Q: The target is the bacterial chaperone modulatory protein CbpM. The site mixes acidic side chains, nonpolar groups and exposed backbone, so a binder has to cover greasy surface without stranding polar atoms away from water. The binder is a nanobody, and both chains are numbered sequentially, with no antibody numbering scheme.

Target: MANVTVTFTITEFCLHTGISEEELNEIVGLGVVEPREIQETTWVFDDHAAIVVQRAVRLRHELALDWPGIAVALTLMDDIAHLKQENRLLRQRLSRFVAHP

Starting nanobody: QVQLQESGGGLVQAGGSLRLSCAASGFTFSSNTMGWYRQAPGKEREFVAAILSSGSTSYADSVKGRFTISRDNAKNTVYLQMNSLKPEDTAVYYCAALFPRSGTLEAYWGQGTQVTVSS

Modelled complex:
């Protein structure tokens, strides 16, 4: 299956995600999203970045948080997901020892 | 108000090295994208390198492998380490703070620092 990469300029990304350029600058600076490419006069974003920002916009609306609050929330959510995956792997290793009592 | 002050330019022999510095104020440096541009006499200003707040970097093809952009957020300073300098690198080097505006990246410019590479 061929991968088709959808990319967005700054204007297209802001229209697609519903954020302003000022908001885009803030959330890039906070590390919520990173451009796929830094070109001389623009940033280029991919569809994964758009999904992340659309999720962030929805959370901001639902939680009534500012962008720094959303950045912290998303970071913590990612950490939790990572730790849960590590926990599952560790439990799999331990199940070999428990399963033979 | 955005203020940028470059330093570290000078005269150097081909094959030599220089380190440029740019002290920044008037904006949140640690969360902003910074860049270096240069302008040789009679030519348009051209991109050299950029660095995101994340530390991700981008370079013009003409300087890849020779120049390194870095940042020190504690000092509000961006650096350009220039190695293996060539006479073609002779230019005024400008620090820039880059912001998305009007659908593009707009720049706030420093005053520039002269770099001259002699043969």
């Amino acid at each position: 299956m061929a991968n088709v990469t959808v990319t967005f300029t700054i204007t297209e990304f802001c229209l697609h995600t519903g954020i302003s350029e000022e908001e885009l600058n803030e959330i890039v600076g906070l590390g919520v999203v990173e451009p796929r490419e830094i070109q001389e006069t623009t940033w280029v974003f991919d569809d994964h970045a758009a999904i992340v920002v659309q999720r962030a916009v929805r959370l901001r609306h639902e939680l009534a948080l500012d962008w720094p609050g959303i950045a912290v929330a998303l970071t913590l959510m990612d950490d939790i997901a990572h730790l849960k995956q590590e926990n599952r792997l560790l439990r799999q290793r331990l199940s070999r020892f428990v399963a033979h009592p | 108000q955005v203020q940028l002050q470059e330093s570290g330019g000078g005269l150097v022999q081909a094959g030599g090295s220089l380190r440029l510095s740019c002290a920044a104020s008037g904006f949140t440096f640690s969360s902003n994208t910074m860049g270096w541009y240069r302008q040789a006499p009679g030519k348009e200003r051209e991109f050299v390198a950029a660095i995101l707040s994340s530390g991700s970097t981008s370079y013009a093809d003409s300087v890849k492998g020779r120049f390194t952009i870095s940042r020190d957020n504690a000092k509000n300073t961006v650096y350009l380490q220039m190695n293996s300098l060539k006479p073609e690198d002779t230019a005024v080097y400008y620090c820039a703070a880059l912001f998305p505006r009007s659908g593009t990246l707009e720049a706030y410019w420093g005053q520039g620092t002269q770099v001259t590479v002699s043969s």

How do they meet?

A: All structures and binding outcomes here come from computation, not measurement. The nanobody's first binding loop, CDR1, rests on target Gly29. CDR2 lies along target Glu34, Pro35 and Ile38, while CDR3 reaches target Ile10, Glu21 and Trp43. The framework meets target Glu40. Every edit is to the nanobody, and each step is compared with the running best, initially this design.

Q: What is the effect of Ser56 to Asp in CDR2 with Phe99 to Tyr in CDR3?

A: Unfavourable: predicted binding suffers greatly. Ser56 hydrogen-bonds to target Glu34, and Phe99 only grazes target Asn25. The variant has no reliable placement. Repulsion between the new aspartate and the glutamate is plausible, but either edit could be responsible.

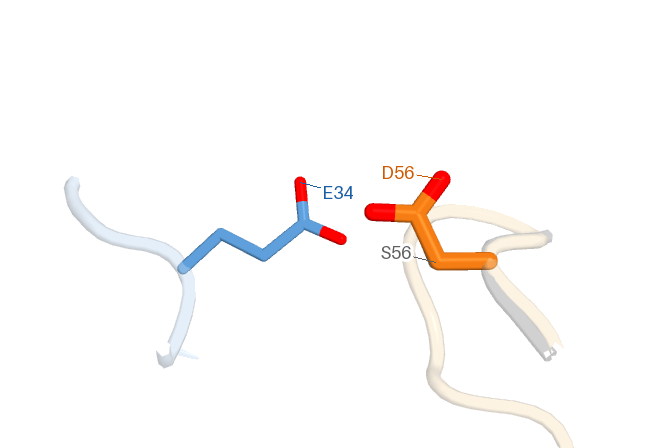
Ser56 to Asp near target Glu34, overlaid on the earlier pose, with the old side chain gray, the new one orange and target residues blue. The close-ups each come from a single predicted structure, whose polar contacts are dashed; the description keeps to bonds found in a majority of the models.

Q: Do Phe99 to Leu and Leu105 to Trp, both in CDR3, make the association less stable?

A: Yes, far less stable in the prediction. Leu105 nestles against target Ile10, Thr41, Thr42 and Trp43, and shares a backbone hydrogen bond with that Thr41. No dependable binding mode emerges afterwards. Tryptophan may be too bulky, though the edit at 99 could contribute.

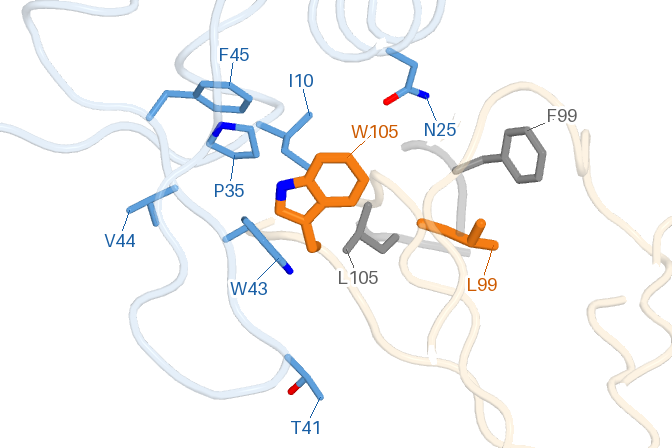
Leu105 to Trp and Phe99 to Leu, with target residues including Ile10, Asn25, Thr41 and Trp43.

Q: Are Gly103 to Ser and Leu105 to Pro, also in CDR3, predicted to strengthen or weaken binding?

A: Predicted to weaken it sharply, leaving the new contacts uncertain. The backbone of Gly103 hydrogen-bonds to target Glu21. Serine could disturb that geometry, while proline restricts the loop and lacks the amide hydrogen used in backbone pairing.

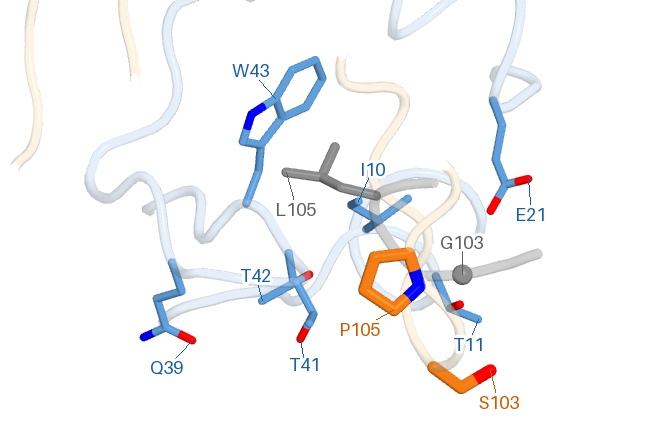
Leu105 to Pro and Gly103 to Ser on the earlier pose, near target Ile10, Glu21, Thr41 and Trp43.

Q: Is Ser31 to Thr with Asn32 to Ser, in CDR1, an improvement or a regression?

A: A predicted improvement, and both edits enter the running best. Thr31 rests on target Gly29 as serine does, while position 32 gives up a faint contact with target Asn25. Nanobody Ser53 now also lies against target Gly29, suggesting that the loops settle more snugly. Neither edit can be credited alone.

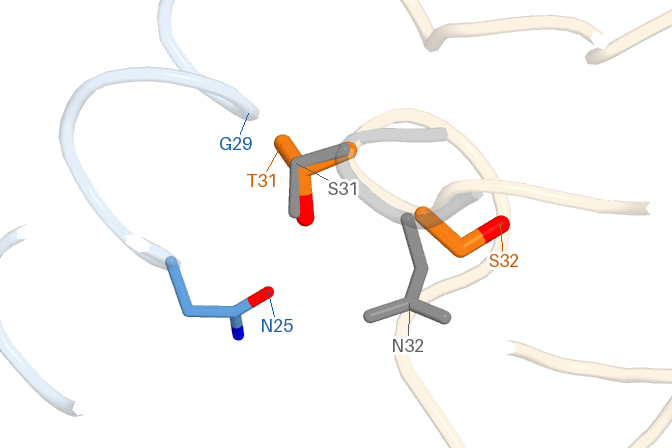
Ser31 to Thr and Asn32 to Ser beside target Asn25 and Gly29.

Q: Would Ser58 to Tyr in CDR2 with Gly103 to His compromise the nanobody's hold?

A: Yes, the predicted hold is far poorer. Ser58 touches target Ile38 and hydrogen-bonds to its backbone, while Gly103 bonds to target Glu21. The variant cannot be placed with confidence. Either new ring might crowd a spot where the chains approach closely.

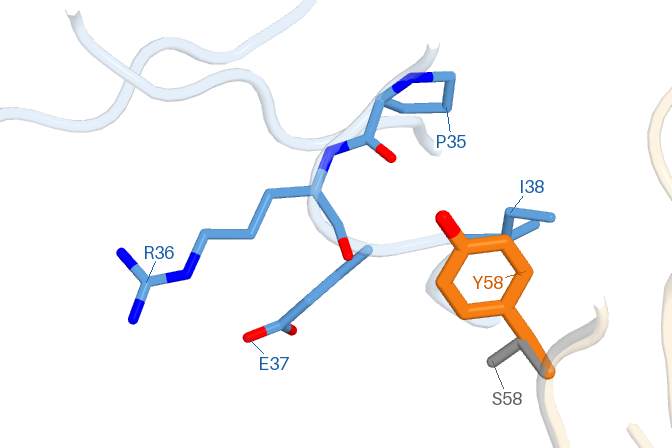
Ser58 to Tyr on the earlier pose, beside target Pro35 through Ile38.

Q: How would you characterise Leu52 to Phe with Ser53 to Phe, in CDR2?

A: Very unfavourable for modelled binding. Leu52 sits against target Glu34, Pro35, Ile38 and Trp43, and Ser53 hydrogen-bonds to the backbone of target Gly29. The adjacent rings may not fit, although there is no trustworthy arrangement to confirm that.

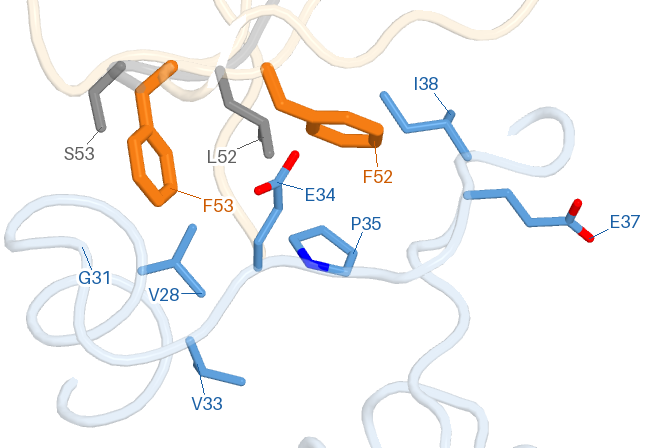
Leu52 to Phe and Ser53 to Phe, with target residues including Val28, Glu34, Pro35 and Ile38.

Q: Do Ser102 to Thr and Gly103 to Arg, in CDR3, destabilise the association?

A: Yes, the computed association is much less stable, with no clear docking position. Both original residues bond to target Glu21 through their backbones. Arginine might seem a natural partner for glutamate, but loop shape may matter more here than charge.

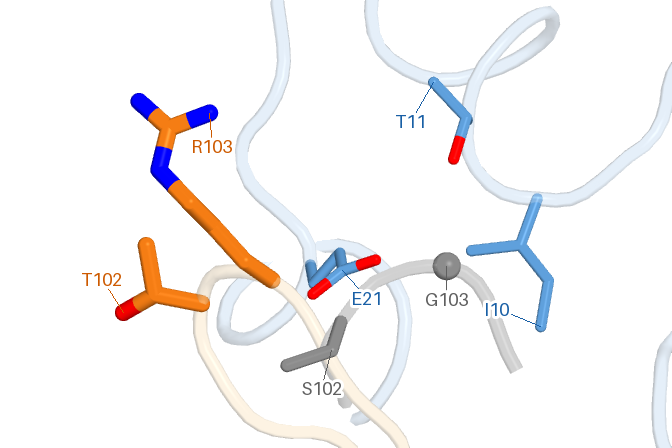
Gly103 to Arg and Ser102 to Thr on the earlier pose, near target Ile10, Thr11 and Glu21.

Q: Should Ser54 to Thr in CDR2 with Gly103 to Gln strengthen or weaken binding?

A: They are predicted to weaken it greatly. Ser54 hydrogen-bonds to target Glu34, and threonine keeps a hydroxyl, but the variant's contacts are unresolved. Suspicion falls again on replacing the glycine beside target Glu21, though this pair cannot establish that.

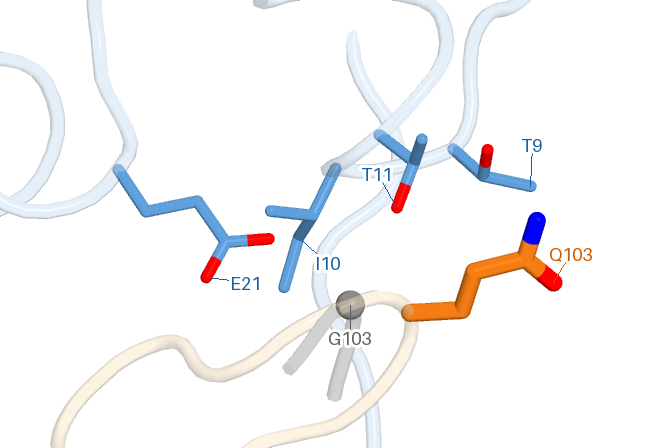
Gly103 to Gln with target Thr9, Ile10, Thr11 and Glu21.

Q: Is Leu105 to Tyr alone an improvement or a regression over the running best?

A: A large predicted regression, attributable to this one position. Leucine's fit against target Ile10 and Trp43 gives way to an uncertain placement. The site probably suits a compact, branched side chain better than a long, flat ring.

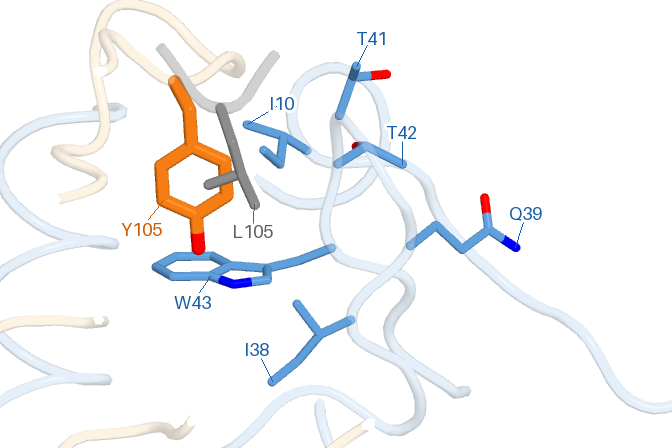
Leu105 to Tyr on the earlier pose, among target residues including Ile10, Thr41, Thr42 and Trp43.

Q: Would Thr31 to Asp with Gly103 to Ile loosen the hold?

A: Yes, it is expected to loosen severely. The original contacts are with target Gly29 and Glu21 respectively, and the new ones cannot be assigned. Aspartate brings negative charge towards an acidic surface, while isoleucine restricts the backbone. Either could be costly.

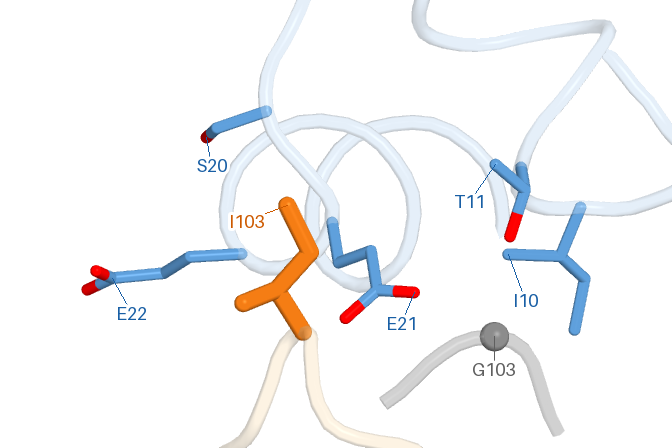
Gly103 to Ile on the earlier pose, near target residues including Ile10, Thr11 and Glu21.

Q: What effect does Leu52 to Ile with Ser53 to Lys have?

A: Predicted binding suffers badly, and no convincing complex forms. Isoleucine branches nearer the backbone, which could spoil the fit against target Pro35 and Ile38. Lysine replaces the small hydroxyl group bonded to target Gly29 with a long, charged chain. Their effects cannot be separated.

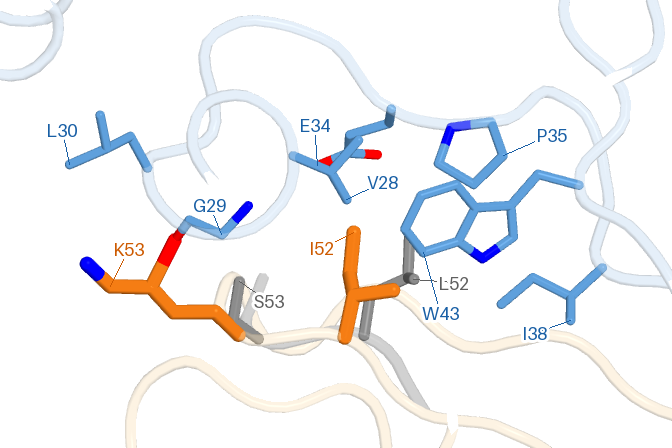
Leu52 to Ile and Ser53 to Lys, with target residues including Gly29, Pro35, Ile38 and Trp43.

Q: Does Gly103 to Ala alone make the association less stable?

A: Yes, it is predicted to be far less stable. One added methyl group is enough to leave the nanobody without a dependable position. Presumably the backbone bond to target Glu21 needs either glycine's unusual backbone angles or the room it leaves. That fits every replacement tried here.

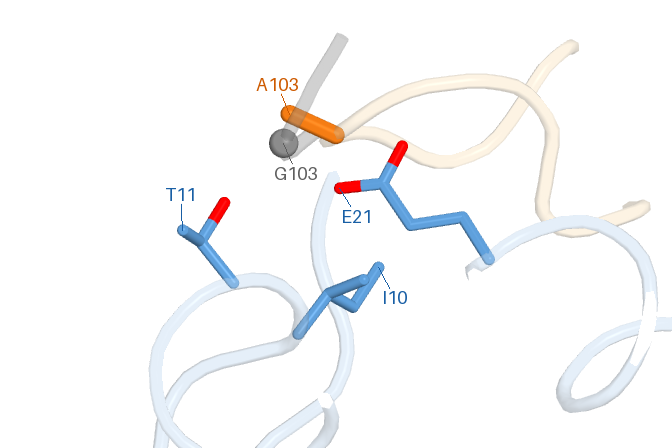
Gly103 to Ala beside target Ile10, Thr11 and Glu21.

Q: Are Thr31 to Ile and Ser56 to Lys predicted to strengthen or weaken binding?

A: Predicted to strengthen it, so both join the running best. Ile31 stays against target Gly29. Position 56 trades its hydrogen bond with target Glu34 for packing along target Glu34 and Ile38, plus hydrogen bonds to the backbone of target Pro35 and Arg36. Lysine's reach and positive charge plausibly suit this acidic patch, consistent with the poor result for the aspartate variant, although Ile31 may also contribute.

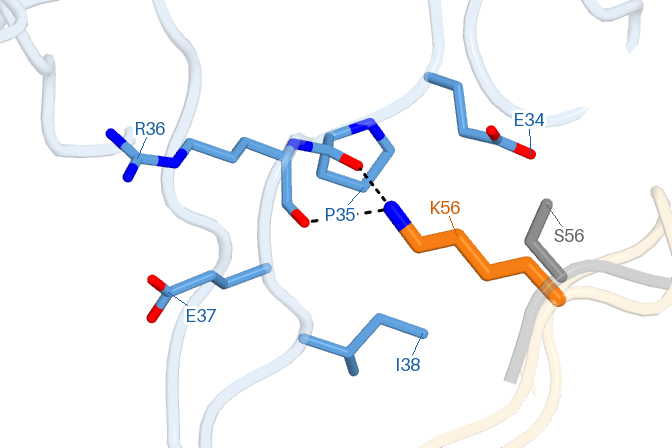
Ser56 to Lys alongside target Glu34 through Ile38.

Q: Is Leu105 to Ser an improvement or a regression?

A: A major regression in predicted binding, with no settled orientation. Serine could in principle keep the backbone bond to target Thr41, but offers little nonpolar surface to target Ile10 and Trp43. Alongside the tyrosine result, this suggests that both shape and hydrophobicity matter.

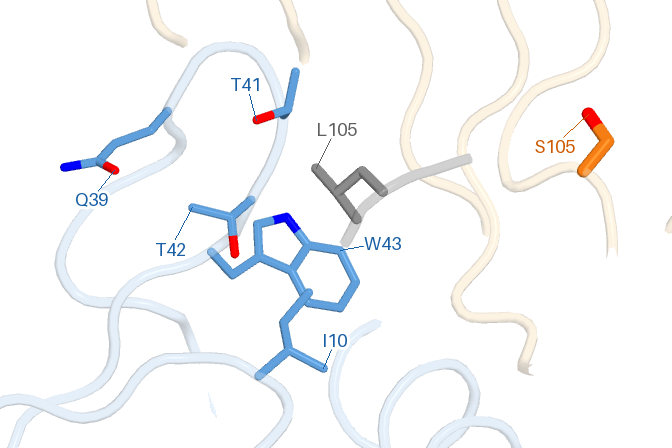
Leu105 to Ser on the earlier pose, near target Ile10, Gln39, Thr41, Thr42 and Trp43.

Q: Would Ser53 to Gly compromise the hold?

A: Unlikely; the modelled hold tightens, and this becomes the running best. Position 53 loses its hydrogen bond to target Gly29 and now only brushes it. However, nanobody Ser54 gains a backbone-to-backbone bond with that glycine, Leu52 reaches target Val28, and Ile31 reaches target Leu30. The bonds from Ser54 to target Glu34 and from Lys56 to target Arg36 disappear. Glycine seems to let the loop reseat, with gains that outweigh these losses.

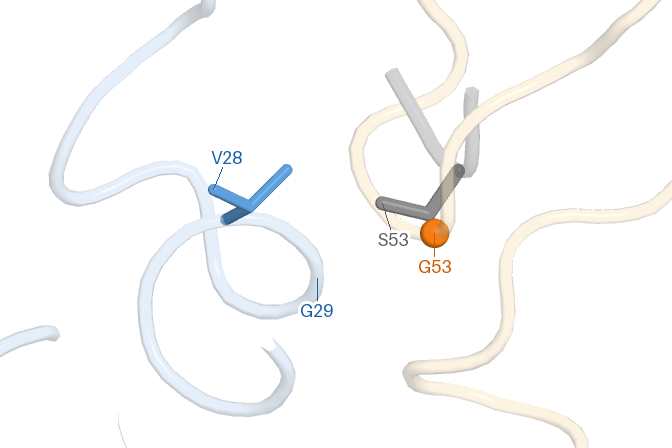
Ser53 to Gly beside target Val28 and Gly29.

Q: How does Leu52 to Phe on its own affect binding?

A: Very unfavourably, according to the prediction. The ring keeps leucine's contacts with target Val28, Pro35 and Ile38 but loses target Trp43. Framework Tyr37 and Phe47 both lose contact with target Glu40, and Lys56 loses its bond to the backbone of target Pro35. The extra bulk probably shifts the whole nanobody, and leucine stays.

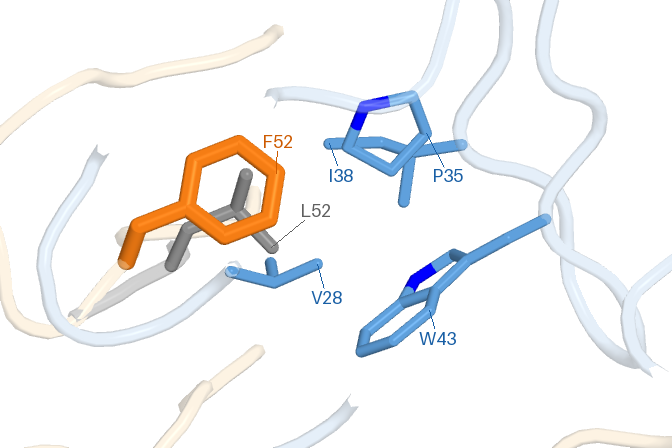
Leu52 to Phe among target Val28, Pro35, Ile38 and Trp43.

Q: Which design ranks best overall?

A: The one with Ser31 to Ile, Asn32 to Ser, Ser53 to Gly and Ser56 to Lys. Its predicted binding is far better than the starting design's, though confidence in its interface is moderate.

Its sequence is: QVQLQESGGGLVQAGGSLRLSCAASGFTFSISTMGWYRQAPGKEREFVAAILGSGKTSYADSVKGRFTISRDNAKNTVYLQMNSLKPEDTAVYYCAALFPRSGTLEAYWGQGTQVTVSS

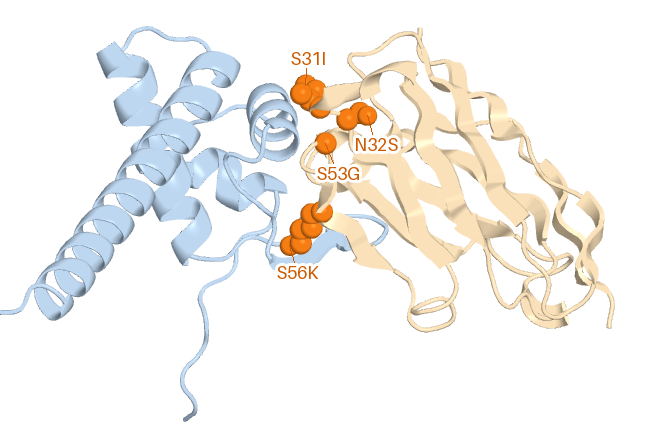
The whole final complex, with the target pale blue, the nanobody pale orange and side chains that differ from the start as orange spheres.

Q: So what does this target want from a binder?

A: The predictions favour a closely fitted nonpolar centre, with nanobody Thr33, Leu52, Pro100 and Leu105 gathered around target Trp43. Around it, the backbones of Ser102 and Gly103 bond to target Glu21, Ser54 bonds to target Gly29, and Tyr37 and Phe47 hold target Glu40.

They also favour glycine at nanobody positions 53 and 103, apparently to let the loops approach closely. Isoleucine at 31, lying on the target helix, and lysine at 56, forming a salt bridge with target Glu34 in the final model, are supported as a pair.

The predictions argue against any side chain at 103, phenylalanine at 52, and aromatic or small polar residues at 105. Negative charge at 31 or 56 and bulk at 53 or 58 also look unpromising, although that evidence comes only from paired edits.